User: The target is an archaeal DUF2240 family protein.

Target sequence: MSDLIYSVSVPFKRKGKEVLKESEFILVLAIDLNWFNPEEAKNILNHAQRAGLVKRDGEIVTPAFDISSVEIPPGFRPGSDILLKNLEKKTLFDRIIERIIAGTGMEKRKVISLINKKQEELSKLVEIEVSAILVALEHGVAVNDLLEEEYEALVSPR

Starting minibinder: SRKEEAMRKFRKYFKRALKLIKEGSEKAREEAIEINEEMLRILEELGLSEEVEARLYVVAFAVLALLRKKPNEEEEEILRERFEEFMEAFERE

Every structure and binding effect here is computed, not measured. What happens in the first trial, with binder mutations I to E at position 33 and A to Y at position 65?

Reply: Predicted binding is about unchanged, so the starting design stays the running best. Binder E33 keeps isoleucine's contact with target V155 and hydrogen bonds to target S156, while Y65 reaches target E127. Binder R29 loses its hydrogen bond to the target's L154 backbone, possibly offsetting these gains.

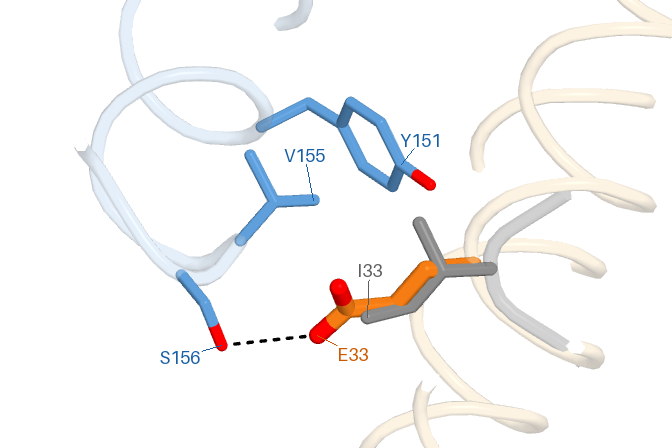
I to E at position 33, with the old side chain gray, the new one orange, and target Y151, V155 and S156 blue. Throughout, dashed lines are the polar contacts of just the one model drawn; some don't hold up in repeat predictions, and the text doesn't count them.

User: What about E to F at position 50 with A to Y at position 65?

Reply: This pair is predicted to destabilize the complex greatly. Binder F50 lies against target V143 and N144 but lacks E50's backbone hydrogen bond to N144. The tyrosine now meets target K124 and L125. The lost bond may matter, though neither mutation is tested alone.

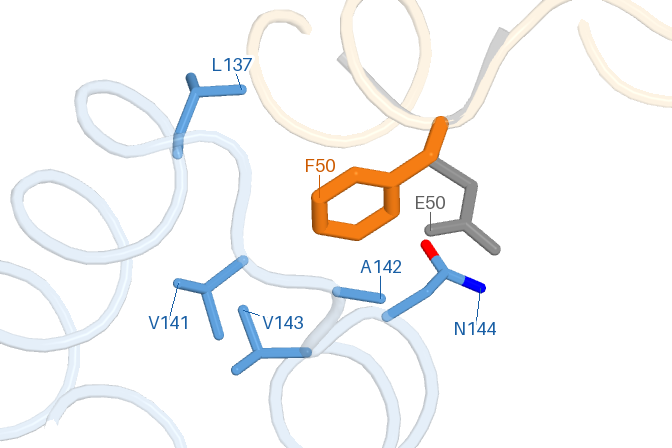
E to F at position 50, near target V143 and N144.

User: And E to R at position 50 with R to M at position 68?

Reply: They are predicted to impair binding. Binder R50 still touches target N144, but the backbone hydrogen bond again disappears, and M68 gives up arginine's faint contact with target L154.

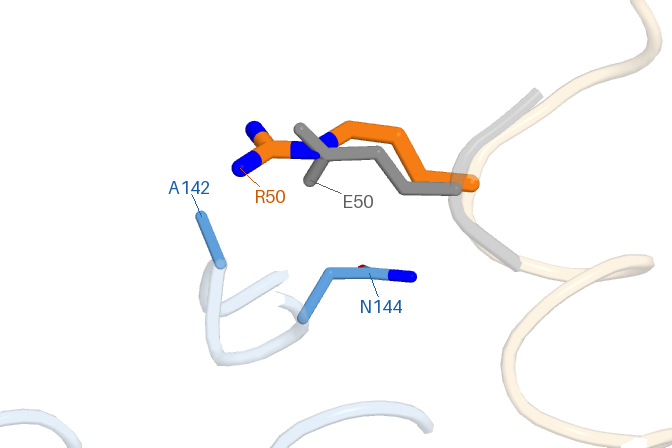
E to R at position 50, beside target A142 and N144.

User: How does E to N at position 50 fare with R to L at position 68?

Reply: The design is less likely to bind, by the model. Binder L68 finds no steady partner, and N50 touches target N144 without the hydrogen bond. Since that bond involves backbone, glutamate may help indirectly, by positioning this end of the binder's third helix.

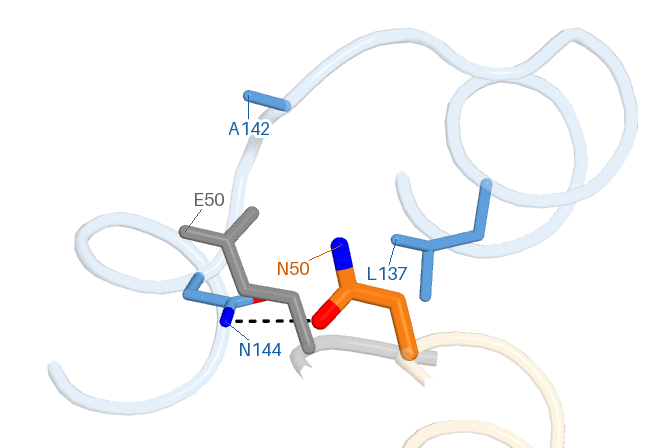
E to N at position 50, with target L137, A142 and N144.

User: What does F to W at position 61 do?

Reply: It is predicted to diminish binding. Tryptophan meets the same target residues, V130, E150, Y151 and L154, but binder E50 no longer rests against target N144. The larger ring may nudge the helix out of place.

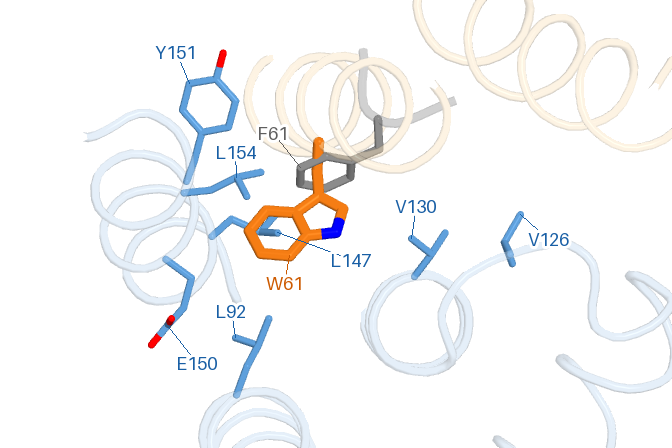
F to W at position 61, among target V130, E150, Y151 and L154.

User: And N to F at position 36 with L to M at position 64?

Reply: The model finds binding about equally likely. Binder F36 only grazes target Y151, where asparagine makes a hydrogen bond, and M64 keeps target L154 but loses Y151. The contacts don't explain why this costs so little.

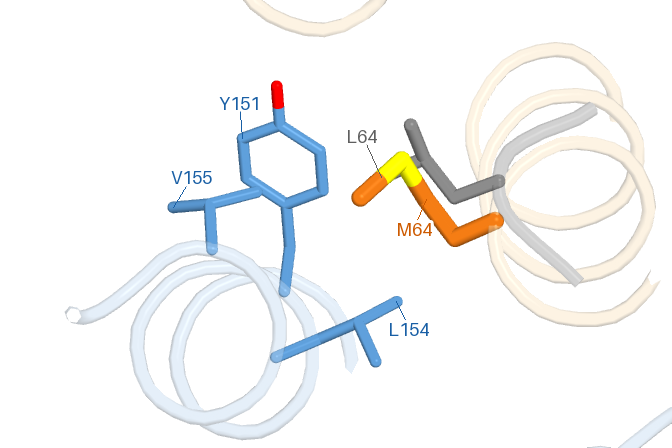
L to M at position 64, near target Y151, L154 and V155.

User: What about I to L at position 33?

Reply: Predicted binding hardly moves. Leucine sits more loosely against target V155, and binder R29 loses its hydrogen bond. New contacts from binder E53 to target N144 and binder L64 to target V155 may compensate.

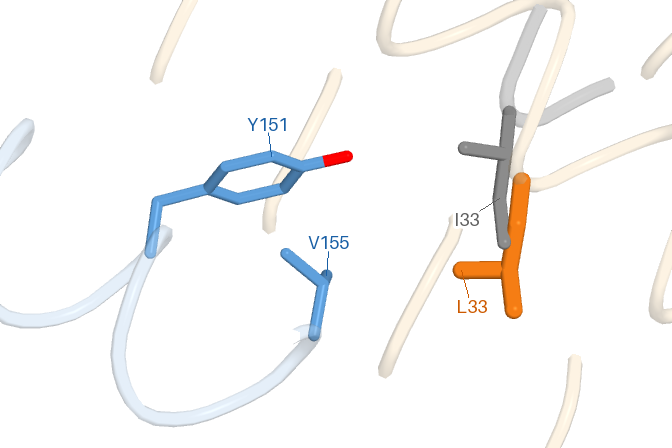
I to L at position 33, beside target Y151 and V155.

User: What comes of L to F at position 64 with A to I at position 65?

Reply: Together they are predicted to destabilize the complex. The larger side chains reach target V155 and E127, respectively, but binder R29 loses its hydrogen bond and E50 its close fit against target N144. Extra bulk here may disturb the fit elsewhere.

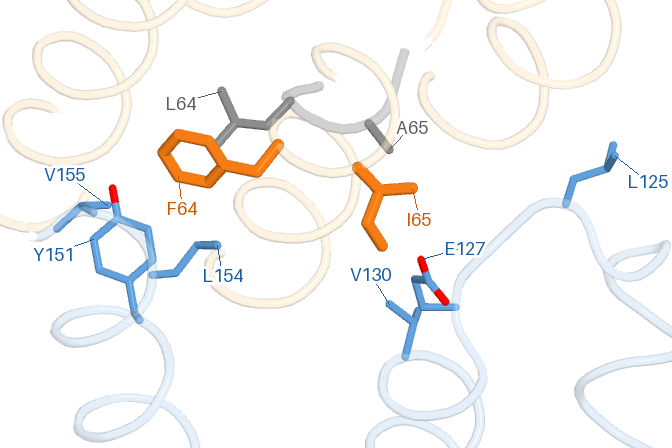
L to F at position 64 and A to I at position 65, with target E127, Y151, L154 and V155.

User: And F to L at position 61?

Reply: This mutation is predicted to impair binding. Leucine keeps phenylalanine's partners, but binder N36 loses its hydrogen bond to target Y151. In this design, the smaller side chain may fill the site less well.

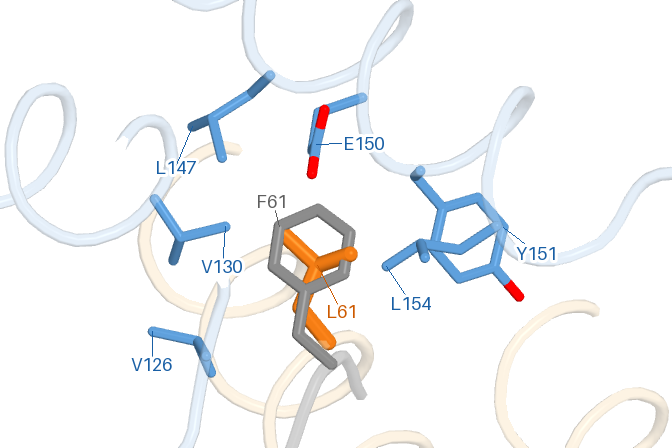
F to L at position 61, among target V130, E150, Y151 and L154.

User: What does E to A at position 75 do?

Reply: It is predicted to boost binding, and this design becomes the running best. In the binder's fourth helix, E75 has no steady target contact, whereas alanine nestles against target L125. Binder E51 also gains contact with target L137. A small nonpolar group probably suits the L125 loop better than a carboxylate that prefers water.

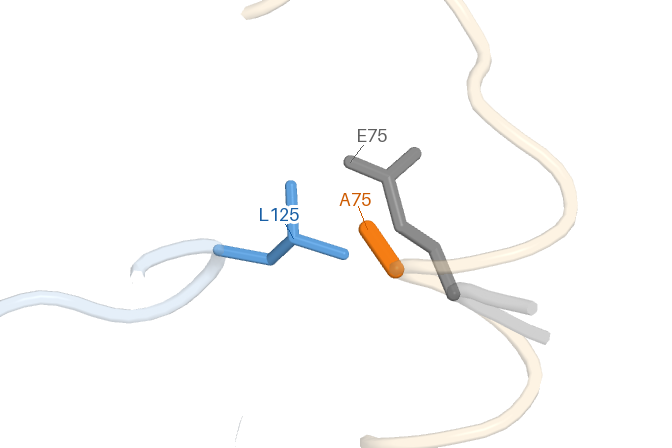
E to A at position 75, beside target L125.

User: Building on that, what about N to E at position 36 with Y to R at position 57?

Reply: The design is far less likely to bind, by the model, and cannot be placed reliably on the target. In the running best, binder N36 hydrogen bonds to target Y151, and Y57 lies across target L147, E148 and Y151. Losing that aromatic surface is a plausible cause, but either new charge could contribute.

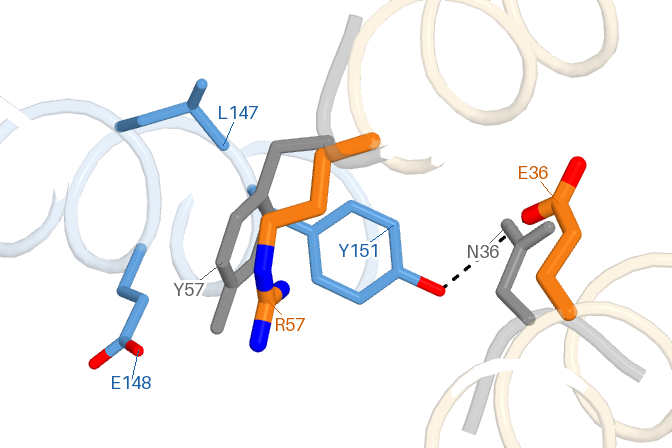
Y to R at position 57 and N to E at position 36, with target L147, E148 and Y151.

User: And R to K at position 68 with R to L at position 82?

Reply: Predicted stability stays about level, so neither is kept. Binder K68 brushes target E127 instead of L154, L82 sits more firmly on target L134, and E37 meets target Y151. Against those gains, binder E50 and E51 lose packing with target N144 and L137.

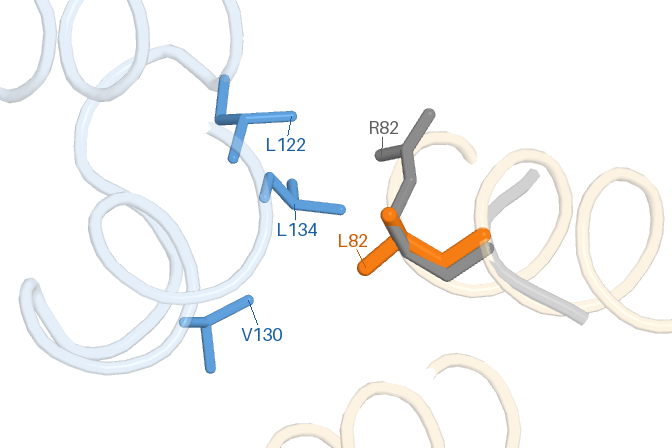
R to L at position 82, near target L122, V130 and L134.

User: How does A to S at position 54 fare?

Reply: It leaves predicted binding much the same and is not carried forward. The more polar serine only skims target L137, where alanine fits closely, and the binder shifts. Hydrogen bonds to target Y151 and N144 disappear, perhaps balanced by new contacts, including a bond from binder R29 to the target's V155 backbone.

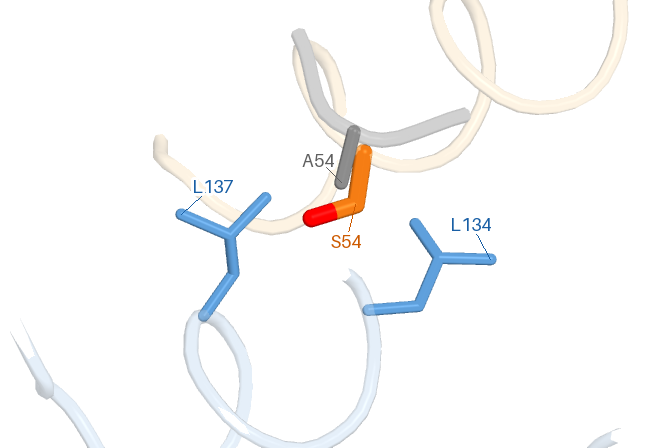
A to S at position 54, near target L134 and L137, with the old binder overlaid on the new pose.

User: What about F to L at position 61 with A to T at position 62?

Reply: The pair is predicted to stabilize the complex and joins A75 in the running best. Binder L61 keeps target E150, Y151 and L154 while releasing I133 and L147, and T62 lightly touches target V126 and V130, where alanine has no steady contact. Binder A65 and K69 now engage target V126 and L125, which may outweigh losses at target N144 and L137. Leucine alone fares worse in the starting design, so its effect may depend on T62, A75 or both.

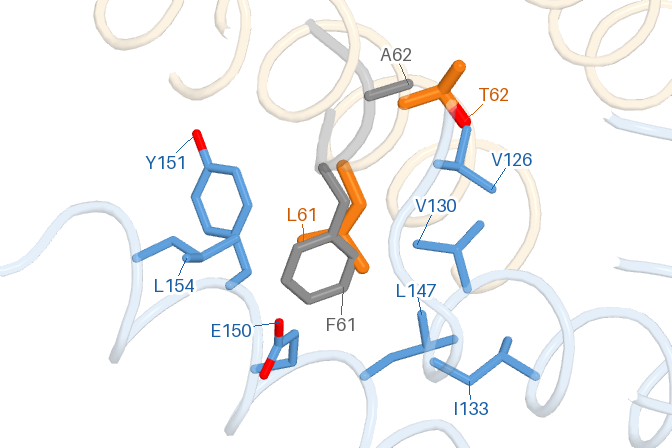
F to L at position 61 and A to T at position 62, with target V126, V130, E150, Y151 and L154.

User: From there, what do A to G at position 54 and F to L at position 86 do?

Reply: They are predicted to diminish binding. Glycine loses alanine's slight contact with target L137, and binder L64 leaves target L154, although E53 regains its bond to target N144. Position 86 has no steady target contact either way. Glycine's flexibility or the smaller leucine may weaken the binder's own fold.

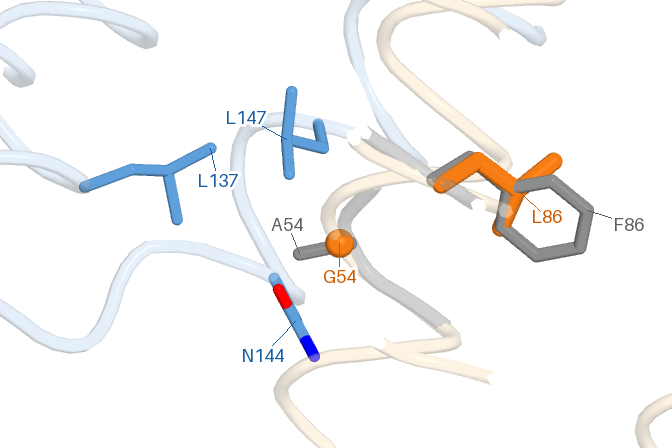
A to G at position 54 and F to L at position 86, with target L137, N144 and L147.

User: And A to M at position 54 with L to F at position 64?

Reply: By the model, binding becomes less likely. Methionine spreads across target L137, A142, N144 and L147, and phenylalanine adds target V155, but binder L61 loses target Y151. The added bulk may prop the helix away from that central tyrosine.

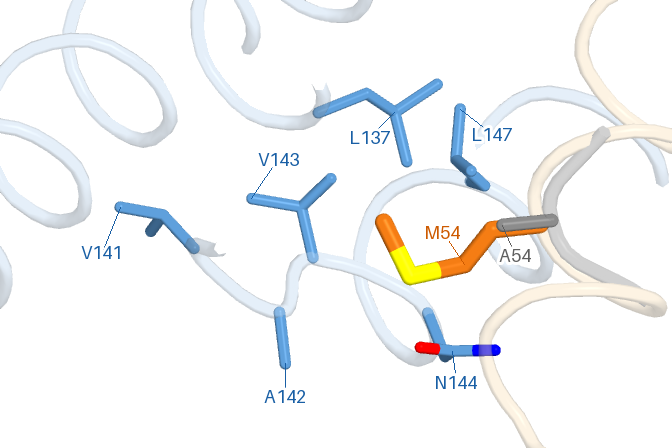
A to M at position 54, among target L137, A142, N144 and L147.

User: What about A to D at position 65?

Reply: It is predicted to destabilize the complex. Alanine's contact with target V126 gives way to a negative charge near target E127, which probably repels it. Binder L64 and L66 also lose target L154 and L125, despite gains elsewhere, including at target N144.

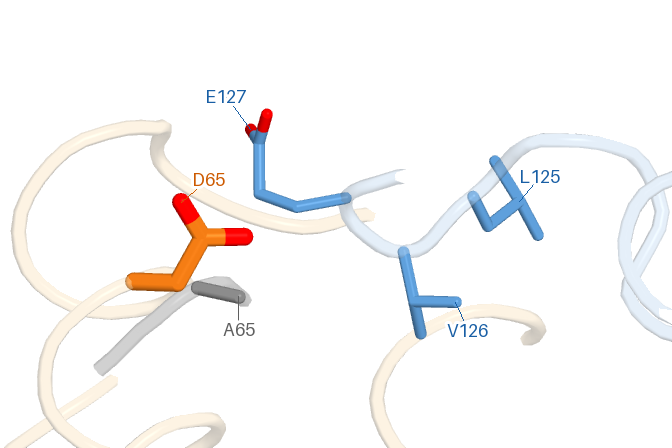
A to D at position 65, near target L125, V126 and E127.

User: Which design is best overall, and what does this target want from a binder?

Reply: The best combines E to A at position 75, F to L at position 61 and A to T at position 62, which together are predicted to improve binding greatly over the start.

Final sequence: SRKEEAMRKFRKYFKRALKLIKEGSEKAREEAIEINEEMLRILEELGLSEEVEARLYVVALTVLALLRKKPNEEAEEILRERFEEFMEAFERE

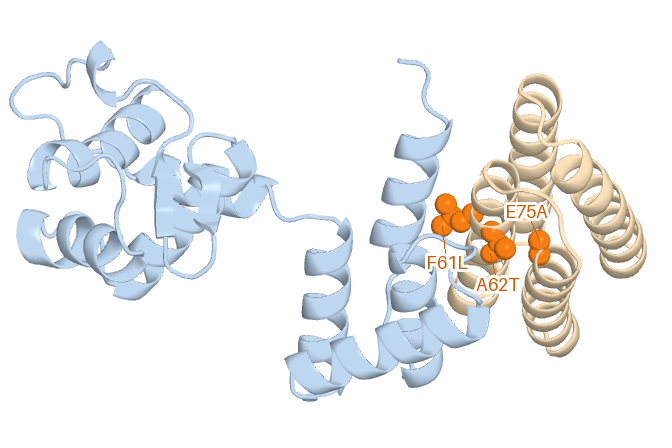
The final complex, with the target pale blue, the binder pale orange and the mutated side chains as orange spheres.

The predictions favor a largely nonpolar face on the binder's third helix. Aromatic Y57, small A60 and medium-sized L61 and L64 gather around target Y151, while binder V58 covers target L134. Leucine at 61 is favored only in the design that also has T62 and A75. Binder A65, L66, K69 and I78 engage the target stretch from L122 to V126, and nearby position 75 does better with alanine than glutamate.

Polar contacts line the rim. Binder E50 keeps its backbone hydrogen bond to target N144, and binder R29, E74 and R68 pair with the target's L154 backbone, S123 and E127, respectively. Binder position 33 tolerates some change.

The predictions disfavor tryptophan at 61 and aspartate at 65. On the evidence of paired mutations only, they also argue against replacing E50 or Y57, phenylalanine at 64, and glycine or methionine at 54. They favor side chains that let the whole helix sit closely over larger ones that add local contacts.